User: The target is a CRM domain-containing protein from Pseudomonadota: MKLTGTQIRHLRGLAHHKRTVVTVGLSGLTEGVINELDSVLTAHELVKIKLPAGSRLEKQTMLHQLCASTTATSIQLIGRIGIIYRPGEPPLIPLPGITRSS

The starting binder is this nanobody: EVQLVESGGGLVQPGRSLTLSCAASGFTFSTAFMGWYRQAPGKQRELVALIELDERLYADSVKGRFTISRDNAKNSIYLQMNSLRPEDTALYYCAKLPLYDLRTGKLGSTYWGQGTQVTVSS

Backbone model:
């Protein structure tokens, strides 16, 4: 999915007040974590997750793997907090601008 | 079976450039999550660069100097290394990282190539 800069900024604003809903433990990327993330993305579309401690690249890598595994989009990574977005059909969260059809 | 074969390593002077190649087989290449790791003697293997579809990630230490790319026609990924420094000296590994498949409920393993040596020395 491709989001405009305006849409990304909008989602970051919406996420600011959200609570962390998934914590990724020391075991890292597991089937259980992915299934939990898939479930909360279906319910909320925009979620905060907490990543294990590590270098920025390690956290970016895990966030990318989680997003690729759930067909979601990474919105932001600050410290250990990742913000992930996956719209439903129909989406629950309206986005600014006109959605282009392909 | 998954096979990853690196090439292109060598001895180069600081400030010079080198291109590494990794030929892949045994899996669907175009959607795979792949990249380059490196390991200097006595150190842990560290991530250098990753590629999946159009997304690319880099270690801070190489950002701006290294570029990862993919050629689906040749089932290969590449690492263009510019402005090489002695601290880039390492054994460089091609890797295929696991992605979870929600349809099958399976998370694969990381697969590694044999490595290609890069030595940056005057």
């Amino acid at each position: 999915m491709k989001l405009t800069g305006t849409q990304i900024r909008h989602l970051r604003g919406l996420a600011h007040h959200k609570r962390t809903v998934v914590t990724v433990g020391l075991s890292g990327l597991t089937e259980g974590v992915i299934n939990e993330l898939d479930s909360v993305l279906t319910a909320h579309e925009l979620v905060k997750i907490k990543l294990p401690a590590g270098s920025r690249l390690e956290k970016q890598t895990m966030l990318h793997q989680l997003c690729a595994s759930t067909t979601a989009t990474s919105i932001q990574l600050i410290g250990r907090i990742g913000i992930i977005y996956r719209p439903g059909e129909p989406p629950l969260i309206p986005l600014p601008g006109i959605t282009r059809s392909s | 079976e998954v096979q990853l074969v690196e090439s292109g390593g060598g001895l180069v002077q600081p400030g010079r450039s080198l291109t590494l190649s990794c030929a892949a087989s045994g899996f669907t290449f175009s959607t795979a999550f792949m990249g380059w790791y490196r390991q200097a003697p006595g150190k842990q293997r560290e991530l250098v660069a990753l590629i999946e579809l159009d997304e690319r990630l880099y270690a801070d230490s190489v950002k701006g100097r290294f570029t990862i790319s993919r050629d689906n026609a040749k089932n290969s990924i590449y690492l263009q290394m510019n402005s090489l420094r002695p601290e880039d000296t390492a054994l460089y590994y091609c890797a295929k990282l696991p992605l979870y498949d929600l349809r099958t409920g399976k998370l694969g393993s990381t697969y590694w190539g044999q490595g290609t040596q890069v030595t940056v020395s005057s």

Where do they meet?

Model: The site is mostly helical, covering target Glu31, Ile34, Asn35 and a face running from Leu57 to Ser69, along with loop residues Leu29 and Thr30. Numbering is sequential along each chain, not an antibody scheme. Every structure and binding effect described here is computed, not measured.

User: What does Phe33Gln + Tyr58Phe do to the binder?

Model: This candidate is predicted to destabilize the complex. In CDR1, Phe33 lies against target Thr61, His64 and Gln65, while Tyr58 in CDR2 only grazes target Leu57. Losing the Phe33 ring may be the cost, but the new residues cannot be placed reliably. The parent sequence, meaning the best design so far, changes only when a candidate improves on it.

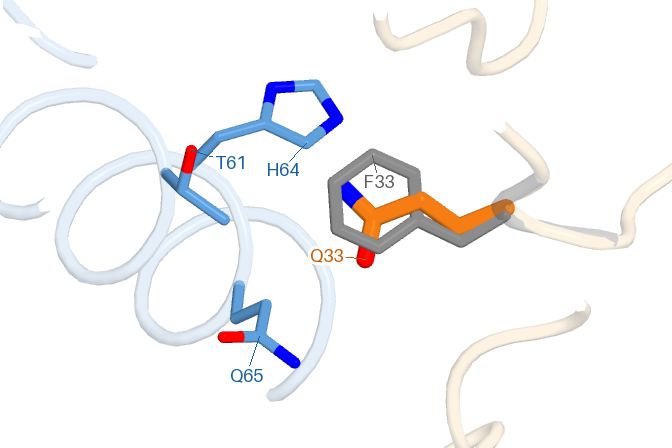
Phe33Gln is shown by target Thr61, His64 and Gln65, with the old side chain gray, the new one orange and target residues blue. The close-ups each come from a single predicted structure, whose polar contacts are dashed; a bond that most other predictions lack is treated as absent in the text.

User: And Tyr100Leu?

Model: It is predicted to be harmful. Tyr100 in CDR3 rests on target Glu31 and Ile34, hydrogen-bonds to Asn35 and has a backbone hydrogen bond with Ser69. Leucine's placement is uncertain, but its shorter, nonpolar side chain cannot bond to Asn35, which may contribute.

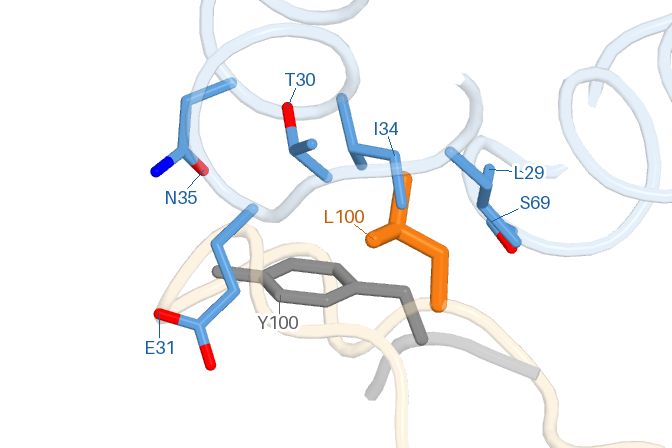
Tyr100Leu is shown with target Glu31, Ile34, Asn35 and Ser69.

User: How does Ala59Val + Leu99Asn fare?

Model: The pair is predicted to destabilize the complex. Binder Ala59 hardly reaches target Leu57, whereas binder Leu99 sits against target Ala68. Polar asparagine may suit that methyl group poorly, though there is no dependable pose and neither substitution is tested alone.

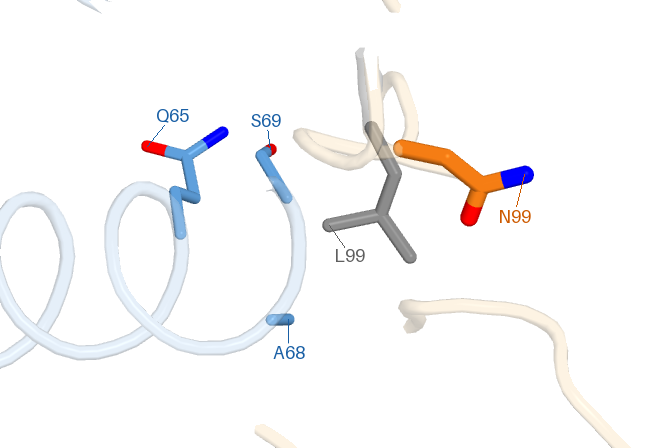
Leu99Asn appears beside target Gln65, Ala68 and Ser69.

User: What about Glu55Gln + Tyr58Arg?

Model: This is predicted to be harmless but no improvement, so the parent sequence stays. Gln55 keeps the glutamate's packing against target His64 and adds a hydrogen bond, without evident benefit. Arg58, like the tyrosine, only brushes target Leu57.

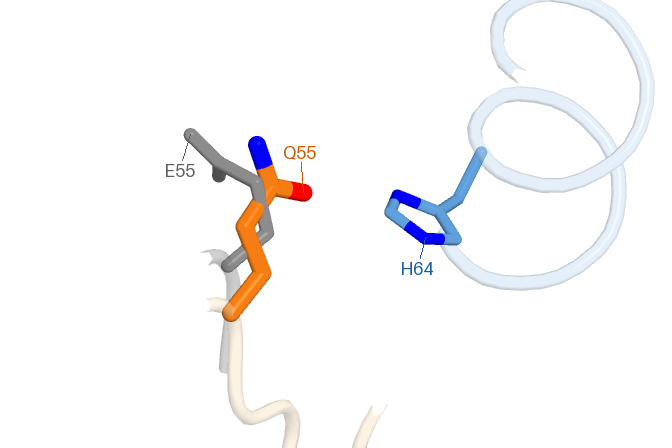
Glu55Gln is shown next to target His64.

User: What happens with Phe33Thr + Lys106His?

Model: The candidate is predicted to be harmful. Binder Lys106 only skims target Glu31, while Phe33 covers target Thr61, His64 and Gln65. A small threonine probably cannot span that surface, although neither new residue is positioned with confidence.

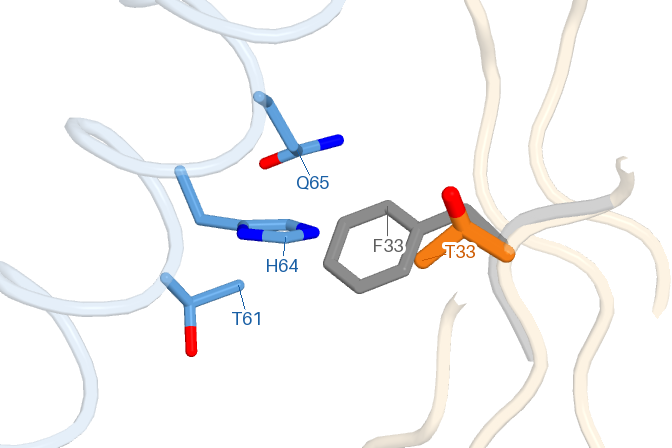
Phe33Thr is drawn with target Thr61, His64 and Gln65.

User: And Leu57Asp + Tyr58Arg?

Model: Together they are predicted to destabilize the complex. Binder Leu57 leans on target Gln60, and aspartate would replace that nonpolar surface with a charge. The new contacts are unresolved. Since the peripheral Tyr58Arg is tolerated alongside Glu55Gln, Leu57Asp is the likelier cause, though unproven.

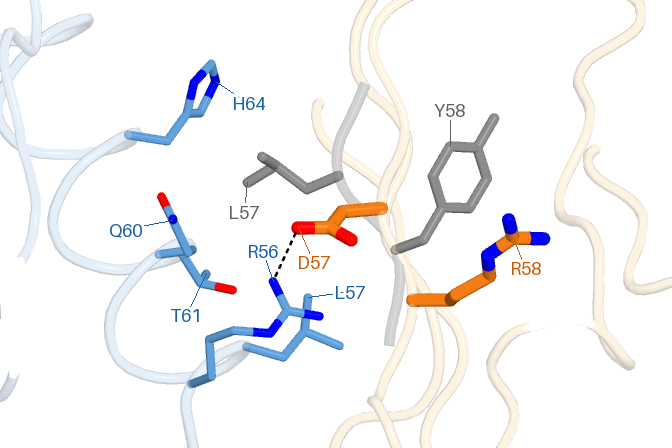
Leu57Asp + Tyr58Arg is shown near target Leu57, Gln60 and Thr61.

User: What does Leu99Ser + Tyr100Trp do?

Model: It is predicted to be harmful. No reliable pose emerges, but serine offers target Ala68 less surface than leucine does, and bulky tryptophan lacks tyrosine's hydroxyl and may not preserve the bond to target Asn35. Either could matter.

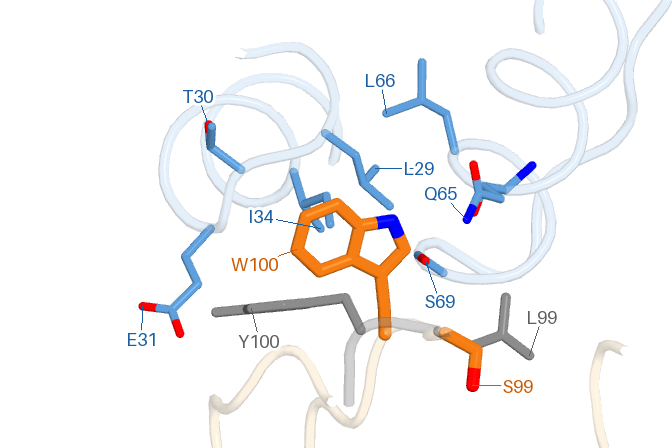
Leu99Ser + Tyr100Trp appears with target Glu31, Ile34, Gln65 and Ser69.

User: And Lys106Arg alone?

Model: It is predicted to be neutral, and is not kept. The lysine makes only glancing contact with target Glu31. Arginine's position is unclear, but keeping the charge at the interface's edge plausibly changes little.

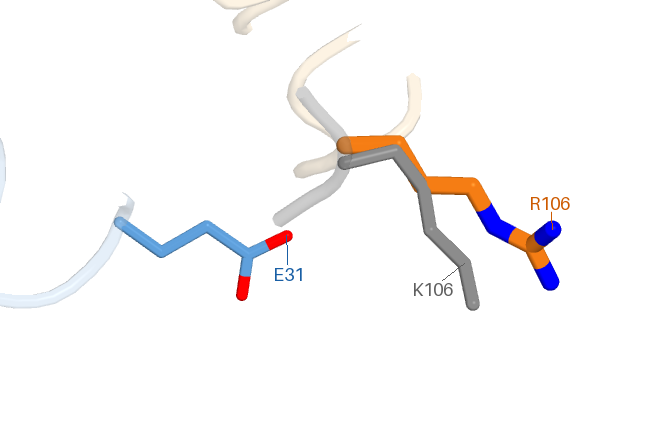
Lys106Arg is shown beside target Glu31.

User: What about Tyr100Lys + Leu102Lys?

Model: This candidate is predicted to stabilize the complex and becomes the parent sequence. Lys100 gives up the tyrosine's packing on target Glu31, but keeps Ile34 and the bonds with Asn35 and Ser69, and now also presses against Ser69. Position 102 trades packing on target Asp38 for a hydrogen bond to Thr71. Binder Leu57, Leu99 and Leu107 gain contact with target Leu57, Gln65 and Ile34, respectively. Lysine's long stem and positive tip may suit this partly acidic patch, but the credit belongs to the pair.

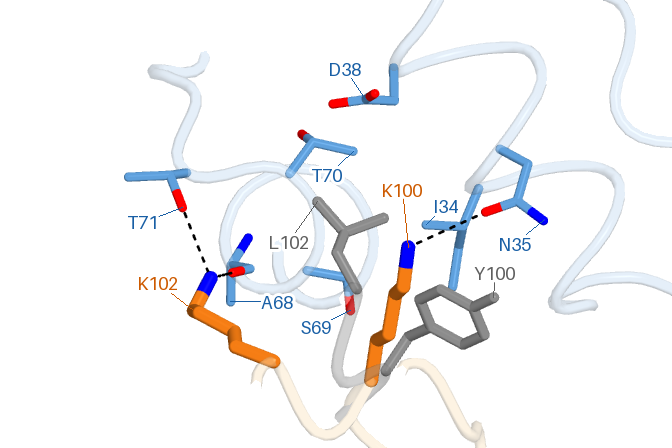
Tyr100Lys + Leu102Lys is drawn with target Ile34, Asn35, Asp38, Ser69 and Thr71.

User: How does Phe33Gln + Glu52Tyr compare with that?

Model: It is predicted to be harmful. It removes both the Phe33 ring from the target helix and the glutamate that touches and hydrogen-bonds to target His64. The replacements have no trustworthy placement, but the result again fits a preference for phenylalanine at binder position 33.

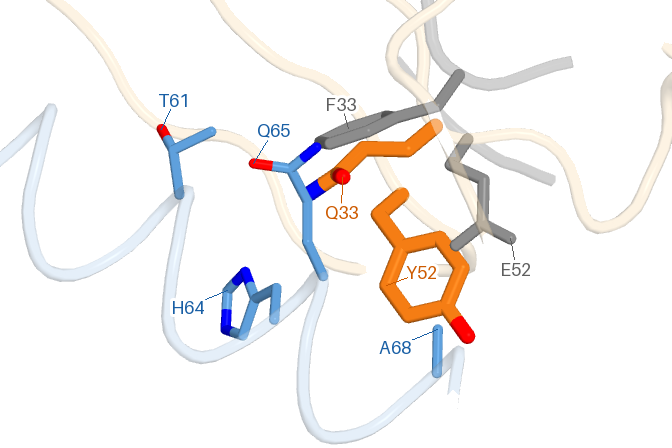
Phe33Gln + Glu52Tyr is shown with target Thr61, His64, Gln65 and Ala68.

User: And Tyr58Arg + Leu97Tyr?

Model: These are predicted to destabilize the complex severely. The old contacts do not explain it: Tyr58 scarcely meets target Leu57, and Leu97 only grazes target Thr61 and Gln65. Tyr58Arg is tolerated in another pairing, so perhaps Tyr97 crowds CDR3, but the structure is too uncertain to tell.

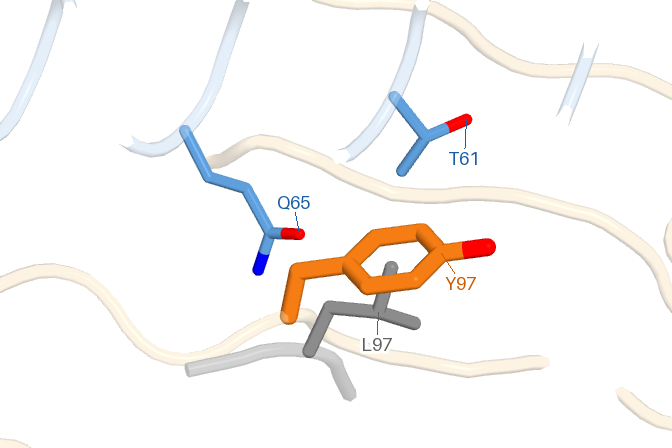
Leu97Tyr appears near target Thr61 and Gln65.

User: What does Glu52Pro do?

Model: It is predicted to be very helpful, and joins the parent sequence. Pro52 still sits against target His64 but loses the hydrogen bond, while binder Glu55 switches from packing on that histidine to bonding with it. Binder Phe33 shifts from target Thr61 to Ala68. Proline may stiffen CDR2 in a favorable shape, or relieve repulsion between nearby acidic residues. The contacts alone hardly explain so large a gain.

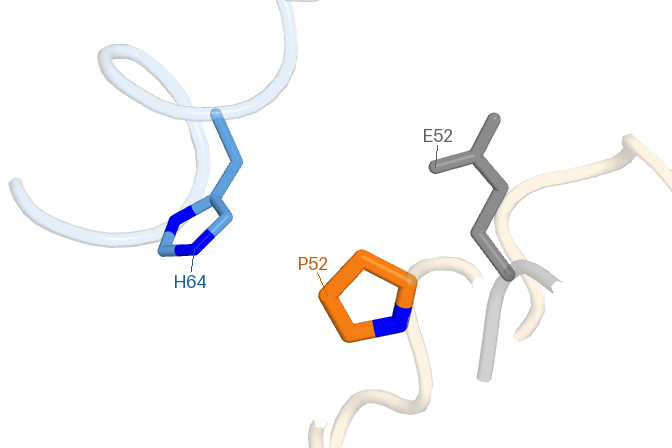
Glu52Pro is shown beside target His64.

User: How about Leu97Tyr + Pro98Tyr?

Model: The pair is predicted to be very harmful. In the parent sequence, Leu97 now rests on target Gln65, and Pro98 has a backbone hydrogen bond with the same residue. Adding large rings and removing proline's constraint could distort the loop, though its new arrangement is undetermined.

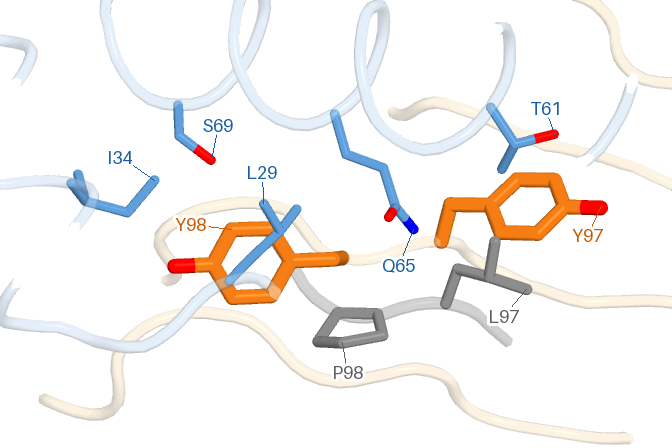
Leu97Tyr + Pro98Tyr is drawn with target Ile34, Thr61, Gln65 and Ser69.

User: And Leu50Gln + Lys100Gln?

Model: This is predicted to destabilize the complex. Gln50 meets target Thr61 as leucine does. Gln100 retains target Ile34 and the bonds with Asn35 and Ser69, but no longer packs against Ser69. That loss, the missing positive charge or the added polarity at position 50 could be responsible.

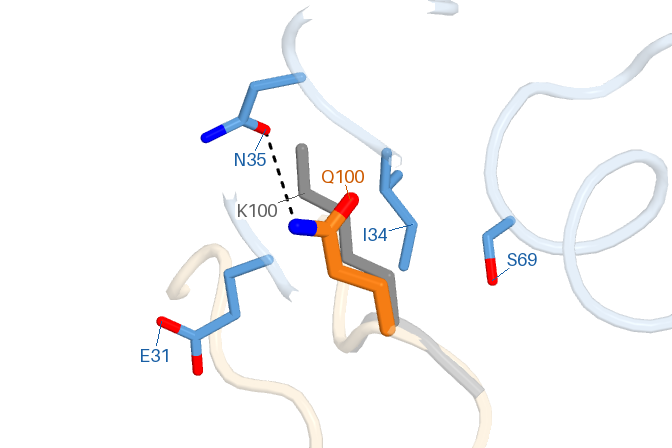
Lys100Gln appears with target Glu31, Ile34, Asn35 and Ser69.

User: What happens with Leu50Tyr + Leu99Gln?

Model: It is predicted to leave stability about the same, and is not carried forward. Tyr50 keeps target Thr61 and adds packing and a hydrogen bond with His64, while binder Leu47 reaches target Glu58. However, Gln99 loses the leucine's hold on target Gln65 and Ala68. Binder Phe33 and Lys100 also lose packing on target Gln65 and Ile34, respectively, and binder Glu55 loses its bond to target His64. Gains and losses may cancel.

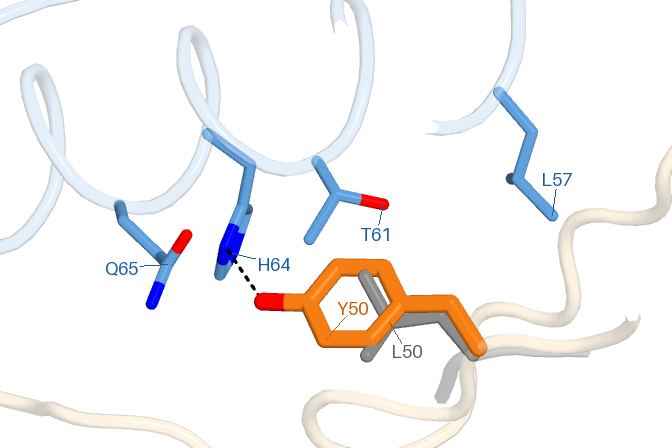
Leu50Tyr is shown near target Thr61 and His64.

User: And Leu97Gly + Lys100Ile?

Model: They are predicted to destabilize the complex greatly. Glycine removes the side chain lying on target Gln65 and may loosen CDR3, while branched isoleucine lacks lysine's reach and its ability to bond to target Asn35. Without a credible pose, both explanations remain tentative.

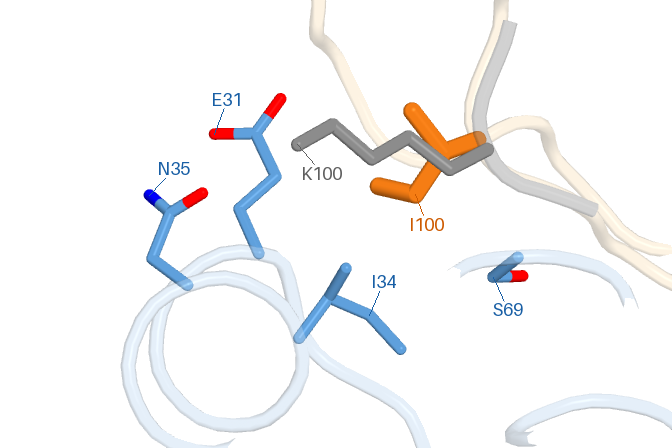
Lys100Ile is drawn with target Glu31, Ile34, Asn35 and Ser69.

User: Which design is best overall?

Model: The one carrying Glu52Pro + Tyr100Lys + Leu102Lys is predicted to form a far more stable complex than the start, with a confidently modelled interface. Its sequence is: EVQLVESGGGLVQPGRSLTLSCAASGFTFSTAFMGWYRQAPGKQRELVALIPLDERLYADSVKGRFTISRDNAKNSIYLQMNSLRPEDTALYYCAKLPLKDKRTGKLGSTYWGQGTQVTVSS

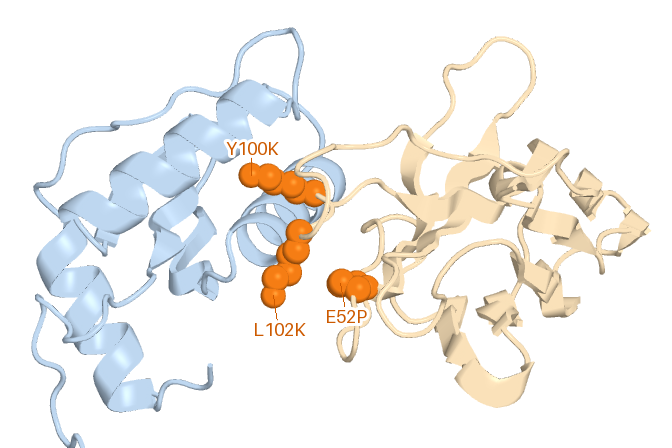
The final complex shows the target in pale blue, the binder in pale orange and the substituted side chains as orange spheres.

User: What does this target want from a binder?

Model: Along the target helix from Leu57 to Ala68, the predictions favor nonpolar cover from binder Phe33 and leucines 47, 50, 57, 97 and 99, with Pro98 in a backbone bond to target Gln65. At target His64 they favor proline at binder position 52, the only gain traced to a single substitution, with Glu55 supplying the hydrogen bond.

Near target Ile34, Asn35 and Ser69, they favor a long, hydrogen-bonding side chain at binder position 100, best seen as Lys100 paired with Lys102, although Lys102 has no steady contact in the final model. Binder Leu107 covers target Leu29 through Glu31 and Ile34.

Binder positions 55, 58 and 106 appear to tolerate some change. The predictions argue against leucine or isoleucine at 100, polar replacements for Phe33, aspartate at 57, and tyrosine or glycine at 97, though most of that evidence comes from paired substitutions.